Researcher: The target is RimI, the ribosomal protein S18 acetylase from Jiangella.

Target sequence: MEIRATDPESDLARRCLSAFADELRVRFPEGFDDGDLVAARELVPPGGVLLVATADRGTGLACGAVRTIAPATGELRHMWVHPDARGQGLGRRLLGELEAHATTLGLTTLKLGTHAVLTEAVQLYRSAGYAGVEPYGDTPHVHHWFAKQLTQAADAP

Starting minibinder: SSEEERKYRAFFLRNLIMFMQYQRGKFEDLMEEIEEKKEKGEISDEEVREKLRKFRRKMEEEFEDFLERVEERMEALQ

Computed backbone of the complex, before any changes:
């Protein structure tokens, strides 16, 4: 199993993001519009990154993204784990990799908003050191707002 | 100051490394596609050359965009 920065326009990424969107349409009473996905250009350096976890045969098991929303502040988006891969700590591993990539991008703070129905995501973020904060945006149907100060990596090239 | 300049240089280099890793990943995916099609007899040498030219043109476009965007972030961090 490998977690890798992935082209947001690749077939692999599109399949993962489609599965993410399909799940949100089912879980959100308000629905979910694919237009609410972050544009691919925001998910490539220096603006962001999309990570995909793959099985040995290239099957997408999870994805998650960071985009820059201020010079040193990033936002976590599109966190998804395939139903068959849940309960195995993959979401926590993916989050750790996203934080490492965010640090490399020069981000010192990560923020996110999430829907209250996603209780498993809320528990993940709290256990990973994210703290509840006041809303920093006006995105509809976001009920929980979180932030975390990133530990600076050792100053290595 | 000297420390400020070192921080900006490190910021640029870290983002450049991530950009190059992103491009390398895309190139590796393209080469895997090409190799699979060659094994199946589904691609000519000319088609391979065209795919590589398209990859280079796209990478050049993305690199110019990278330079513009990383400069914007460096200035905003002042």
């Amino acid at each position: 199993m490998e977690i890798r920065a992935t082209d947001p326009e690749s077939d692999l990424a599109r399949r993962c993001l489609s599965a993410f969107a399909d799940e949100l349409r089912v879980r959100f009473p308000e629905g979910f519009d694919d237009g609410d996905l972050v544009a691919a250009r925001e998910l490539v350096p220096p603006g962001g990154v999309l990570l995909v976890a793959t099985a040995d045969r290239g099957t997408g098991l999870a994805c998650g993204a960071v985009r820059t929303i201020a010079p040193a502040t990033g936002e976590l988006r599109h966190m998804w784990v395939h139903p068959d891969a849940r309960g195995q700590g993959l979401g926590r591993r993916l989050l750790g990799e996203l934080e490492a990539h965010a640090t490399t991008l020069g981000l010192t703070t990560l923020k996110l908003g999430t829907h209250a129905v996603l209780t498993e995501a809320v528990q993940l973020y709290r256990s990973a050191g994210y703290a509840g904060v006041e809303p920093y945006g006006d995105t509809p149907h976001v009920h929980h707002w979180f932030a975390k100060q990133l530990t600076q990596a050792a100053d290595a090239p | 100051s000297s420390e400020e300049e070192r921080k900006y240089r490190a910021f640029f280099l870290r983002n450049l490394i991530m950009f190059m890793q992103y491009q390398r990943g895309k190139f590796e995916d393209l080469m895997e596609e090409i190799e699979e099609k060659k094994e199946k007899g589904e691609i000519s040498d000319e088609e391979v050359r065209e795919k590589l030219r398209k990859f280079r043109r796209k990478m050049e476009e993305e690199f110019e965009d990278f330079l513009e965007r990383v400069e914007e972030r460096m200035e905003a961090l002042q």

Modeller: Nothing here is measured; every structure and every effect on binding is a computed prediction.

Researcher: The first step swaps E28R and E32A in the binder's first helix. What's the effect on binding?

Modeller: Positive, by prediction. Neither glutamate has a steady contact with the target. Arg28 forms a salt bridge with the target's Glu2, though it also lies near the like-charged Arg4, while Ala32 makes no lasting contact. The bridge is a plausible reason, but the swaps come together, so neither gets sole credit. Both carry forward.

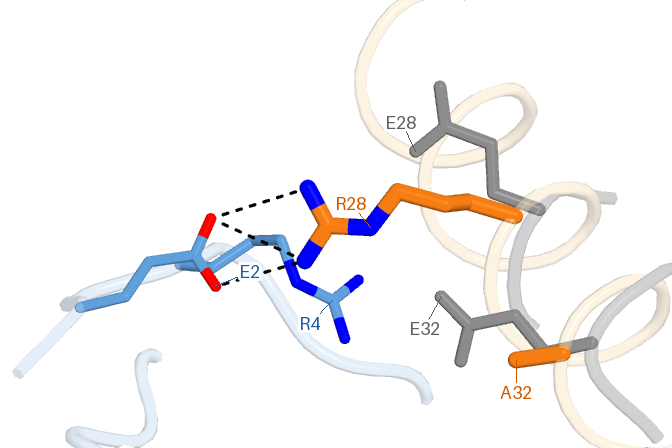
E28R and E32A near the target's Glu2 and Arg4, with old side chains gray, new ones orange and target residues blue. Here and below, any dashes link polar atoms that lie close in one sampled model; the text follows the consensus of the predictions, so the two can differ.

Researcher: After G25N, in the same helix, does the binder attach better?

Modeller: Yes, it is predicted to attach better. Gly25 only grazes the target's Arg4. Asn25 rests against it and hydrogen-bonds to the backbone of neighbouring Ala5, and the binder's Tyr22 gains contact with the target's Thr6. An amide probably suits this strand because it can pair with exposed backbone. Asn25 stays.

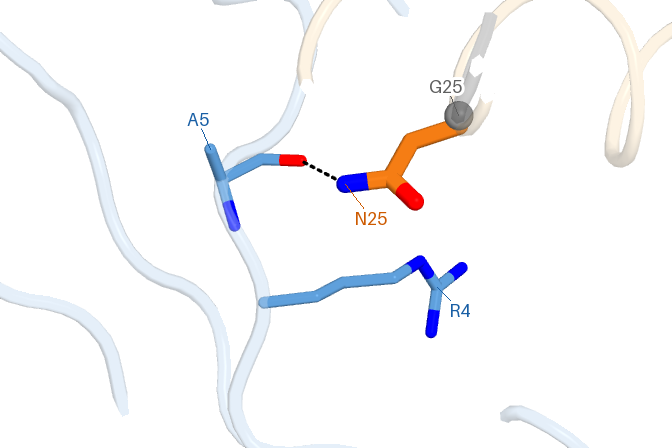
G25N beside the target's Arg4 and Ala5.

Researcher: Predict the consequence for target engagement of M18L in the first helix with R73T in the second.

Modeller: Probably much weaker engagement. Leu18 keeps Met18's contacts with the target's Pro45, Thr104 and Leu105 but loses Val49 and His101. Thr73 gives up Arg73's hydrogen bonds to the backbone of the target's Pro46, Pro71 and Leu105, presumably being too short to reach. Either loss could matter, and both swaps are dropped.

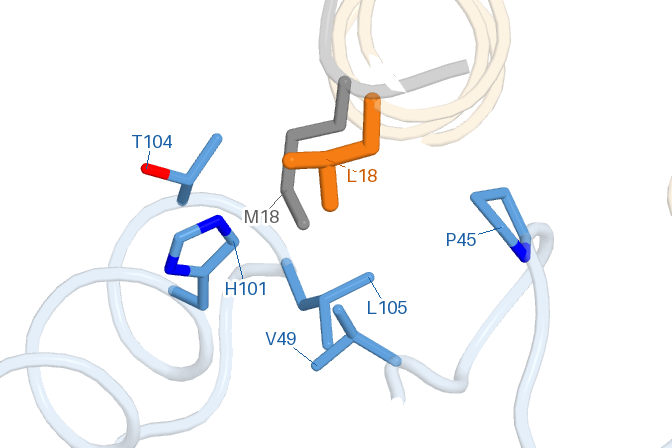
M18L among the target's Pro45, Val49, His101, Thr104 and Leu105.

Researcher: Would ordering L77M, at the end of the second helix, give me a better binder?

Modeller: No, an equivalent one, by prediction. Leu77 lies against the target's loop residues Pro71 and Ala72, whereas Met77 has no steady contact, so that packing seems to contribute little. Leu77 remains.

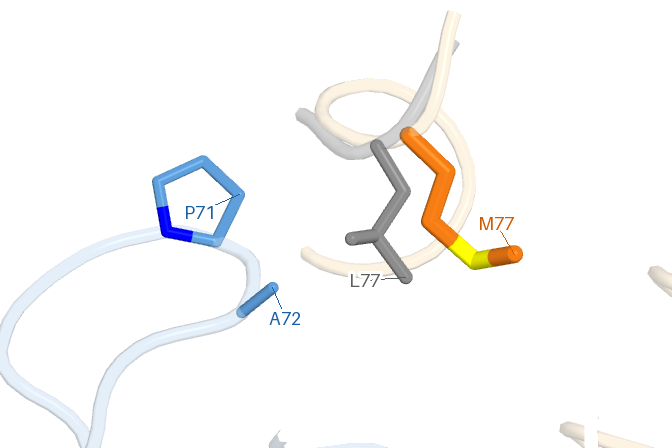
L77M near the target's Pro71 and Ala72.

Researcher: What's the effect of Q21V with K26R, both in the first helix?

Modeller: Positive, in the prediction. Neither Gln21 nor Val21 holds a contact with the target. Lys26 already touches the target's Asp7, and Arg26 adds a salt bridge to it. The binder's Lys58 also gains bridges to Asp7 and Glu9, although its Glu33 now sits near the target's like-charged Asp11. Better charge pairing with this acidic loop may explain the gain, but neither swap is isolated. Both join the best design so far.

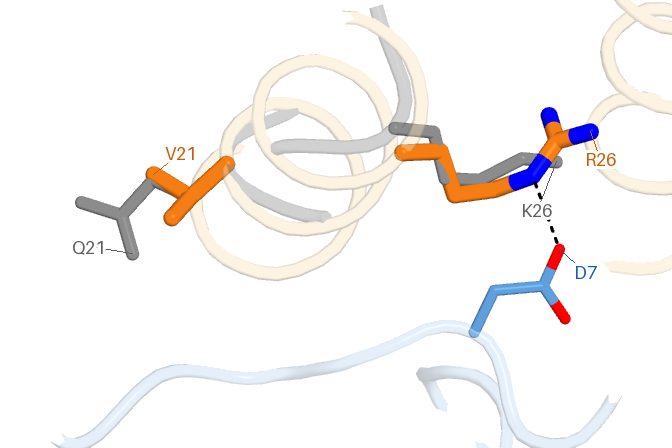
K26R and Q21V, shown with the target's Asp7.

Researcher: Does the binder attach better after R69Y, in the second helix?

Modeller: No, it is expected to attach less well. Arg69 leans on the target's Arg41 and Pro46 and, despite the like charge, hydrogen-bonds to Arg41's backbone. Tyr69 keeps only Pro46, and the binder's Asp65 loses its salt bridge to Arg41. A ring apparently cannot replace that polar reach, so Arg69 stays.

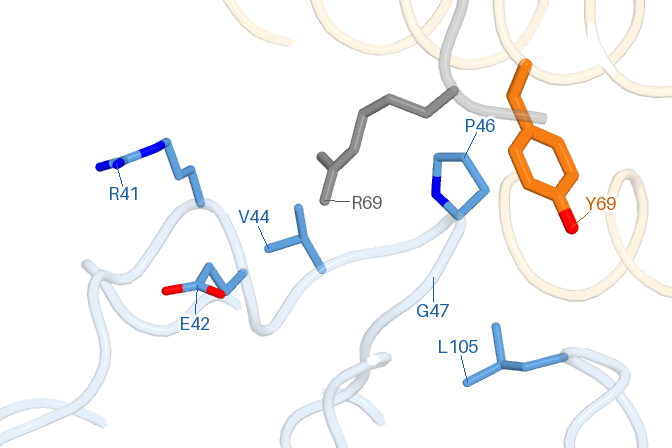
R69Y near the target's Arg41 and Pro46.

Researcher: What do N15G in the first helix and E62L in the second do to engagement?

Modeller: Probably weaken it greatly. Asn15 rests on the target's Pro46, while Gly15 only skims Pro45 and Pro46. Leu62 loses Glu62's faint contact with the target's Val44, and the binder's Lys58 loses its bridge to Asp7. Glycine may also loosen the helix, but the blame can't be apportioned. Neither is kept.

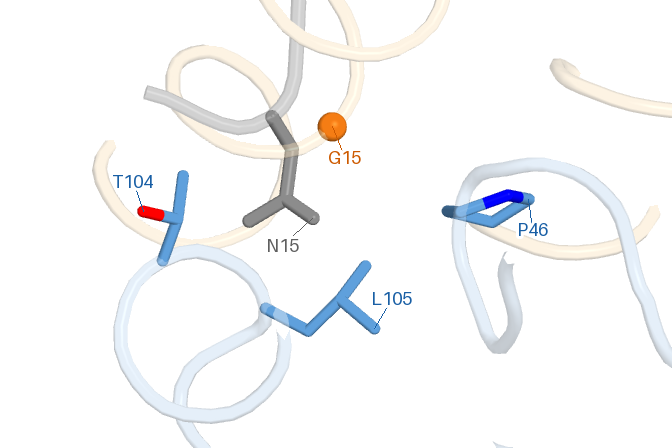
N15G near the target's Pro46, Thr104 and Leu105.

Researcher: Would N15V with E33K, both in the first helix, give me a better binder?

Modeller: No, the prediction is an equivalent binder. Val15 keeps the contact with the target's Pro46 and adds Leu105. Lys33 turns the like-charge pairing with the target's Asp11 into a salt bridge. Both look favourable, so these contacts don't explain the tie. The swaps are left out.

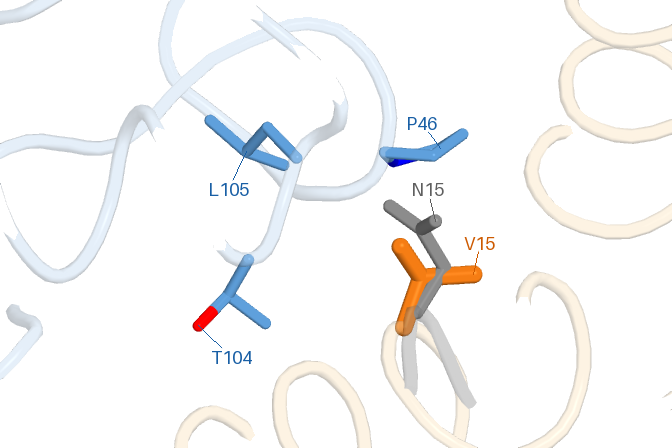
N15V beside the target's Pro46, Thr104 and Leu105.

Researcher: What's the effect of E33R in the first helix with R69F in the second?

Modeller: Strongly negative, as modelled. Arg33 bridges to the target's Asp11. Phe69 sits against the target's Pro46 and Gly47 but loses the hydrogen bond and packing with Arg41. The tyrosine result makes position 69 the likelier culprit, though this pair doesn't prove it. Both are discarded.

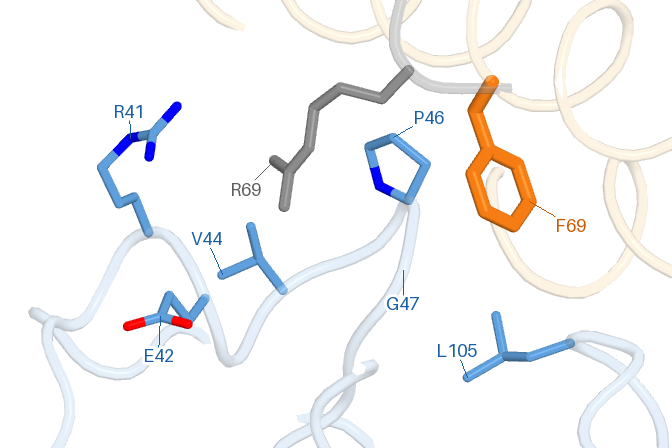
R69F near the target's Arg41, Pro46 and Gly47.

Researcher: After N15V with Y22S, in the first helix, does the binder attach better?

Modeller: No, it is predicted to attach far less well. Val15 again touches the target's Pro46 and Leu105. Tyr22 spans two target loops, meeting Thr6, Asp7 and Pro8 in one and Val44 and Pro45 in the other, whereas Ser22 just brushes Ala5 and Pro45. Since Val15 appears tolerated earlier, losing the ring is the likely cause. Neither carries forward.

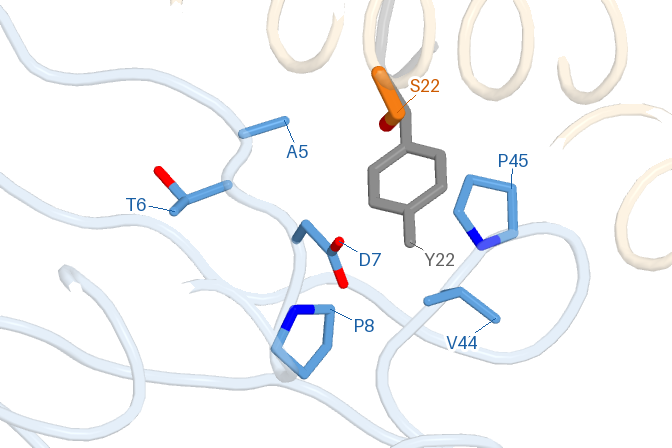
Y22S between the target's Ala5 to Pro8 stretch and its Val44 and Pro45.

Researcher: Predict engagement after R26N and E33Q, also in the first helix.

Modeller: Probably far weaker. Asn26 hardly reaches the target's Asp7, so Arg26's salt bridge goes, and the binder's Lys58 loses its bridge to Glu9. Gln33 removes the like charge near the target's Asp11 but makes no steady contact. I suspect the weakened hold on the acidic loop, without being able to separate the swaps. Both are dropped.

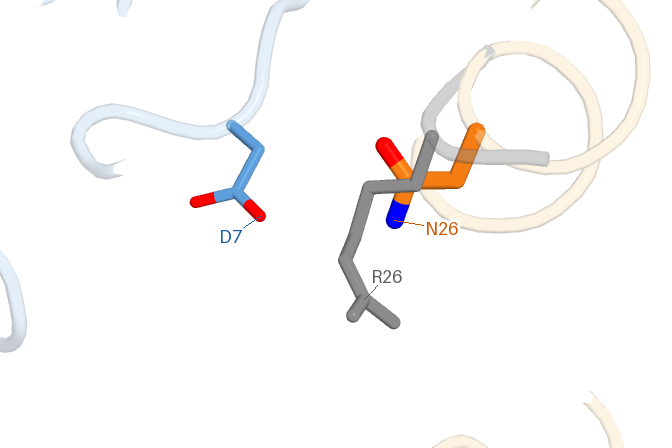
R26N beside the target's Asp7.

Researcher: Would ordering R14Q with N15W, neighbours in the first helix, get me a better binder?

Modeller: No, it is expected to be equivalent. Gln14 preserves Arg14's hydrogen bond to the backbone of the target's Thr104, so that bond needs no charge. Trp15 keeps the target's Pro46 and adds packing and a backbone hydrogen bond with Leu105, to no evident benefit. The best design so far is unchanged.

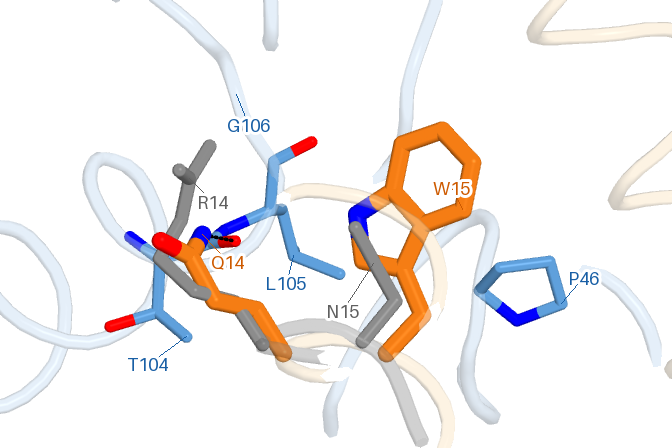
N15W and R14Q by the target's Pro46, Thr104, Leu105 and Gly106.

Researcher: What's the effect of N15V alone?

Modeller: Neutral, by prediction. Where Asn15 rests on the target's Pro46, Val15 here only grazes Pro46, Thr104 and Leu105. That tolerance strengthens the case against Ser22 in the earlier pair. Asn15 stays.

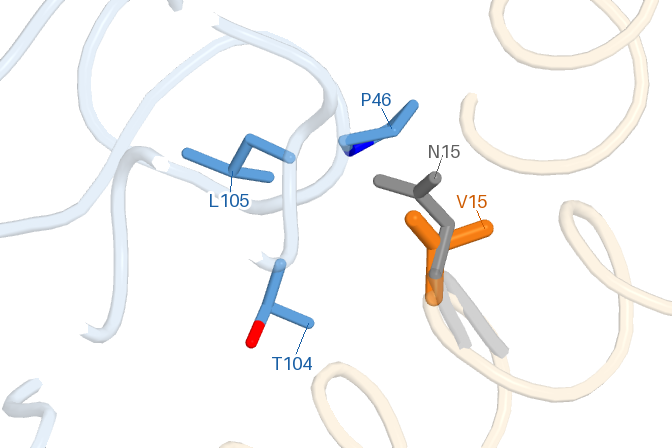
N15V with the target's Pro46, Thr104 and Leu105.

Researcher: Does the binder attach better with N25V in the first helix and L77V in the second?

Modeller: No, much less well in the prediction. Val25 still meets the target's Arg4, but its side chain cannot hydrogen-bond to Ala5. Val77 loses the target's Ala72 and scarcely reaches Pro71, and the binder's Arg73 loses its bonds to Pro71 and Leu105. The earlier gain from Asn25 points toward position 25, though Val77 may contribute. Neither is kept.

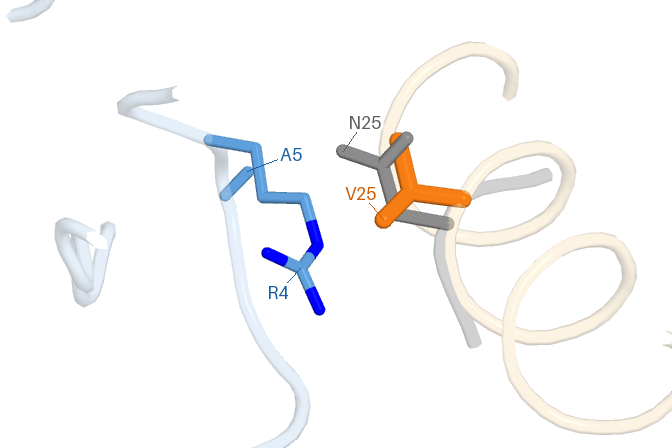
N25V beside the target's Arg4 and Ala5.

Researcher: How does engagement change with F19N in the first helix and E62F in the second?

Modeller: It is probably much weaker. Asn19, like Phe19, only skims the target's Pro45. Phe62 gains packing against the target's Val44 and Pro45, but the binder's Lys58 loses its bridge to Asp7. The swapped residues' contacts don't explain so large a fall; Phe19 might support the binder's own fold. Both swaps are set aside.

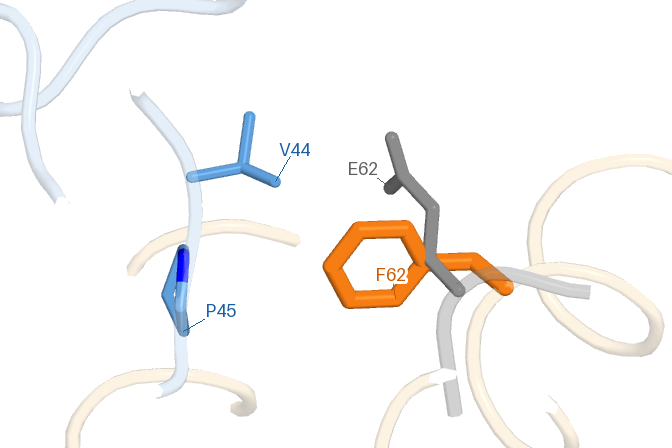
E62F next to the target's Val44 and Pro45.

Researcher: Would Y22D, in the first helix, give me a better binder?

Modeller: No, a far worse one is predicted, and the complex can't be modelled with confidence, so Asp22's contacts are unknown. The swap removes the ring spanning both target loops and could put negative charge near the target's Asp7. Since serine also fares badly, lost bulk is the simplest inference. Tyr22 stays.

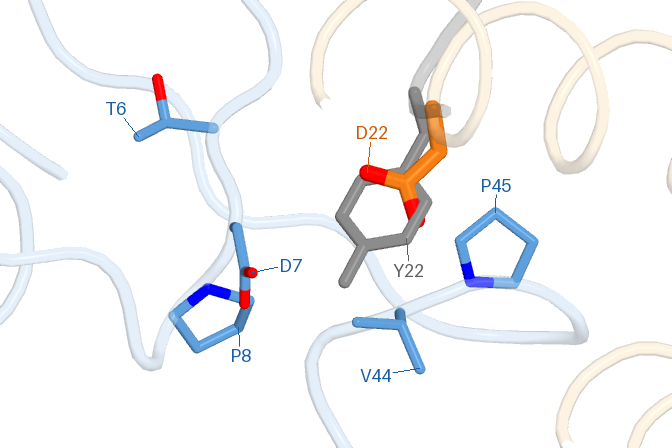
Y22D with the target's Thr6, Asp7, Pro8, Val44 and Pro45.

Researcher: What's the effect of N15V with M18S, in the first helix?

Modeller: Neutral, as computed. Val15 touches the target's Pro46 and Leu105. Ser18 keeps the target's Pro45 but loses Met18's contacts with His101, Thr104 and Leu105. That packing seems dispensable here, which suggests that losing Arg73 drives the fall with M18L and R73T. Neither swap is adopted.

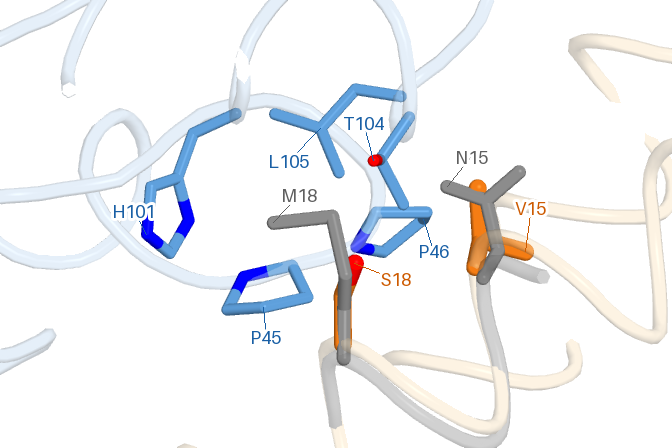
M18S and N15V near the target's Pro45, Pro46, His101, Thr104 and Leu105.

Researcher: After L77A, at the end of the second helix, does the binder attach better?

Modeller: No, it is predicted to attach about as before. Ala77 loses the target's Ala72 and only brushes Pro71. As with methionine, this edge contact appears to matter little, further implicating Val25 in the N25V and L77V pair. Leu77 remains.

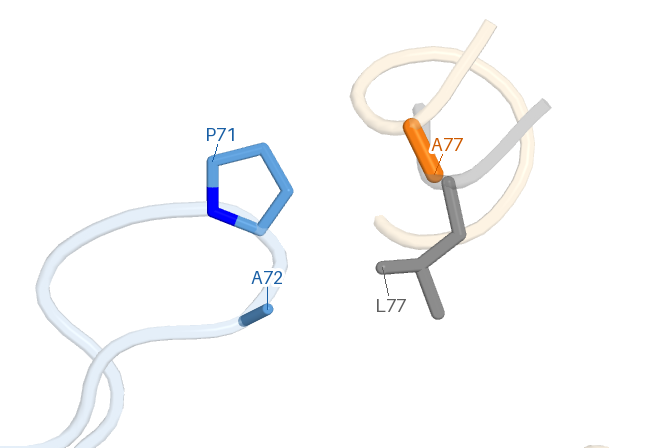
L77A near the target's Pro71 and Ala72.

Researcher: Which design is best overall?

Modeller: The one carrying Q21V, G25N, K26R, E28R and E32A. It is predicted to bind far better than the start, with a confidently modelled interface.

Final sequence: SSEEERKYRAFFLRNLIMFMVYQRNRFRDLMAEIEEKKEKGEISDEEVREKLRKFRRKMEEEFEDFLERVEERMEALQ

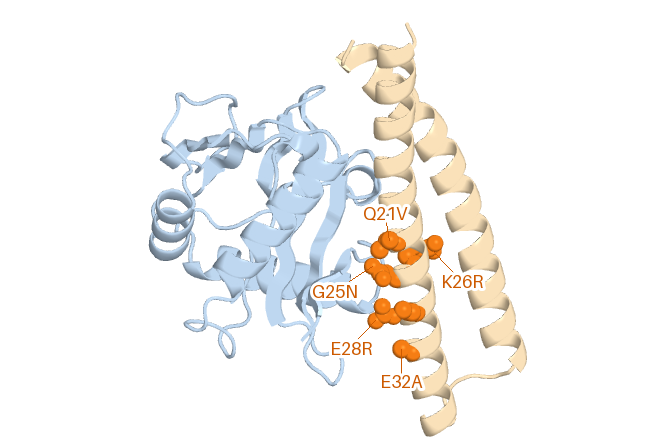
The final complex, with the target pale blue, the binder pale orange and side chains that differ from the start as orange spheres.

Researcher: What does this target want from a binder?

Modeller: On the first helix, the predictions favour a large ring, Tyr22, between the target's Thr6 to Pro8 and Val44 to Pro45 loops, and an amide, Asn25, bonding to the target's Ala5 backbone. Less directly, they favour long positive side chains facing the target's acids: Arg26 and Lys58 at Asp7 and Glu9, and Arg28 at Glu2. On the second helix, they favour arginines that reach the target's backbone, at 69 and probably 73.

Binder positions 14, 15, 18 and 77 tolerate some substitutions without predicted gain, and bridging from 33 to the target's Asp11 shows no benefit. The predictions argue against small residues at 22, aromatics at 69 and, from paired swaps only, shortening 26 or 73 or putting valine at 25. Gly15, Asn19 and hydrophobic residues at 62 also warrant caution, since each appears only in a pair predicted to bind far worse.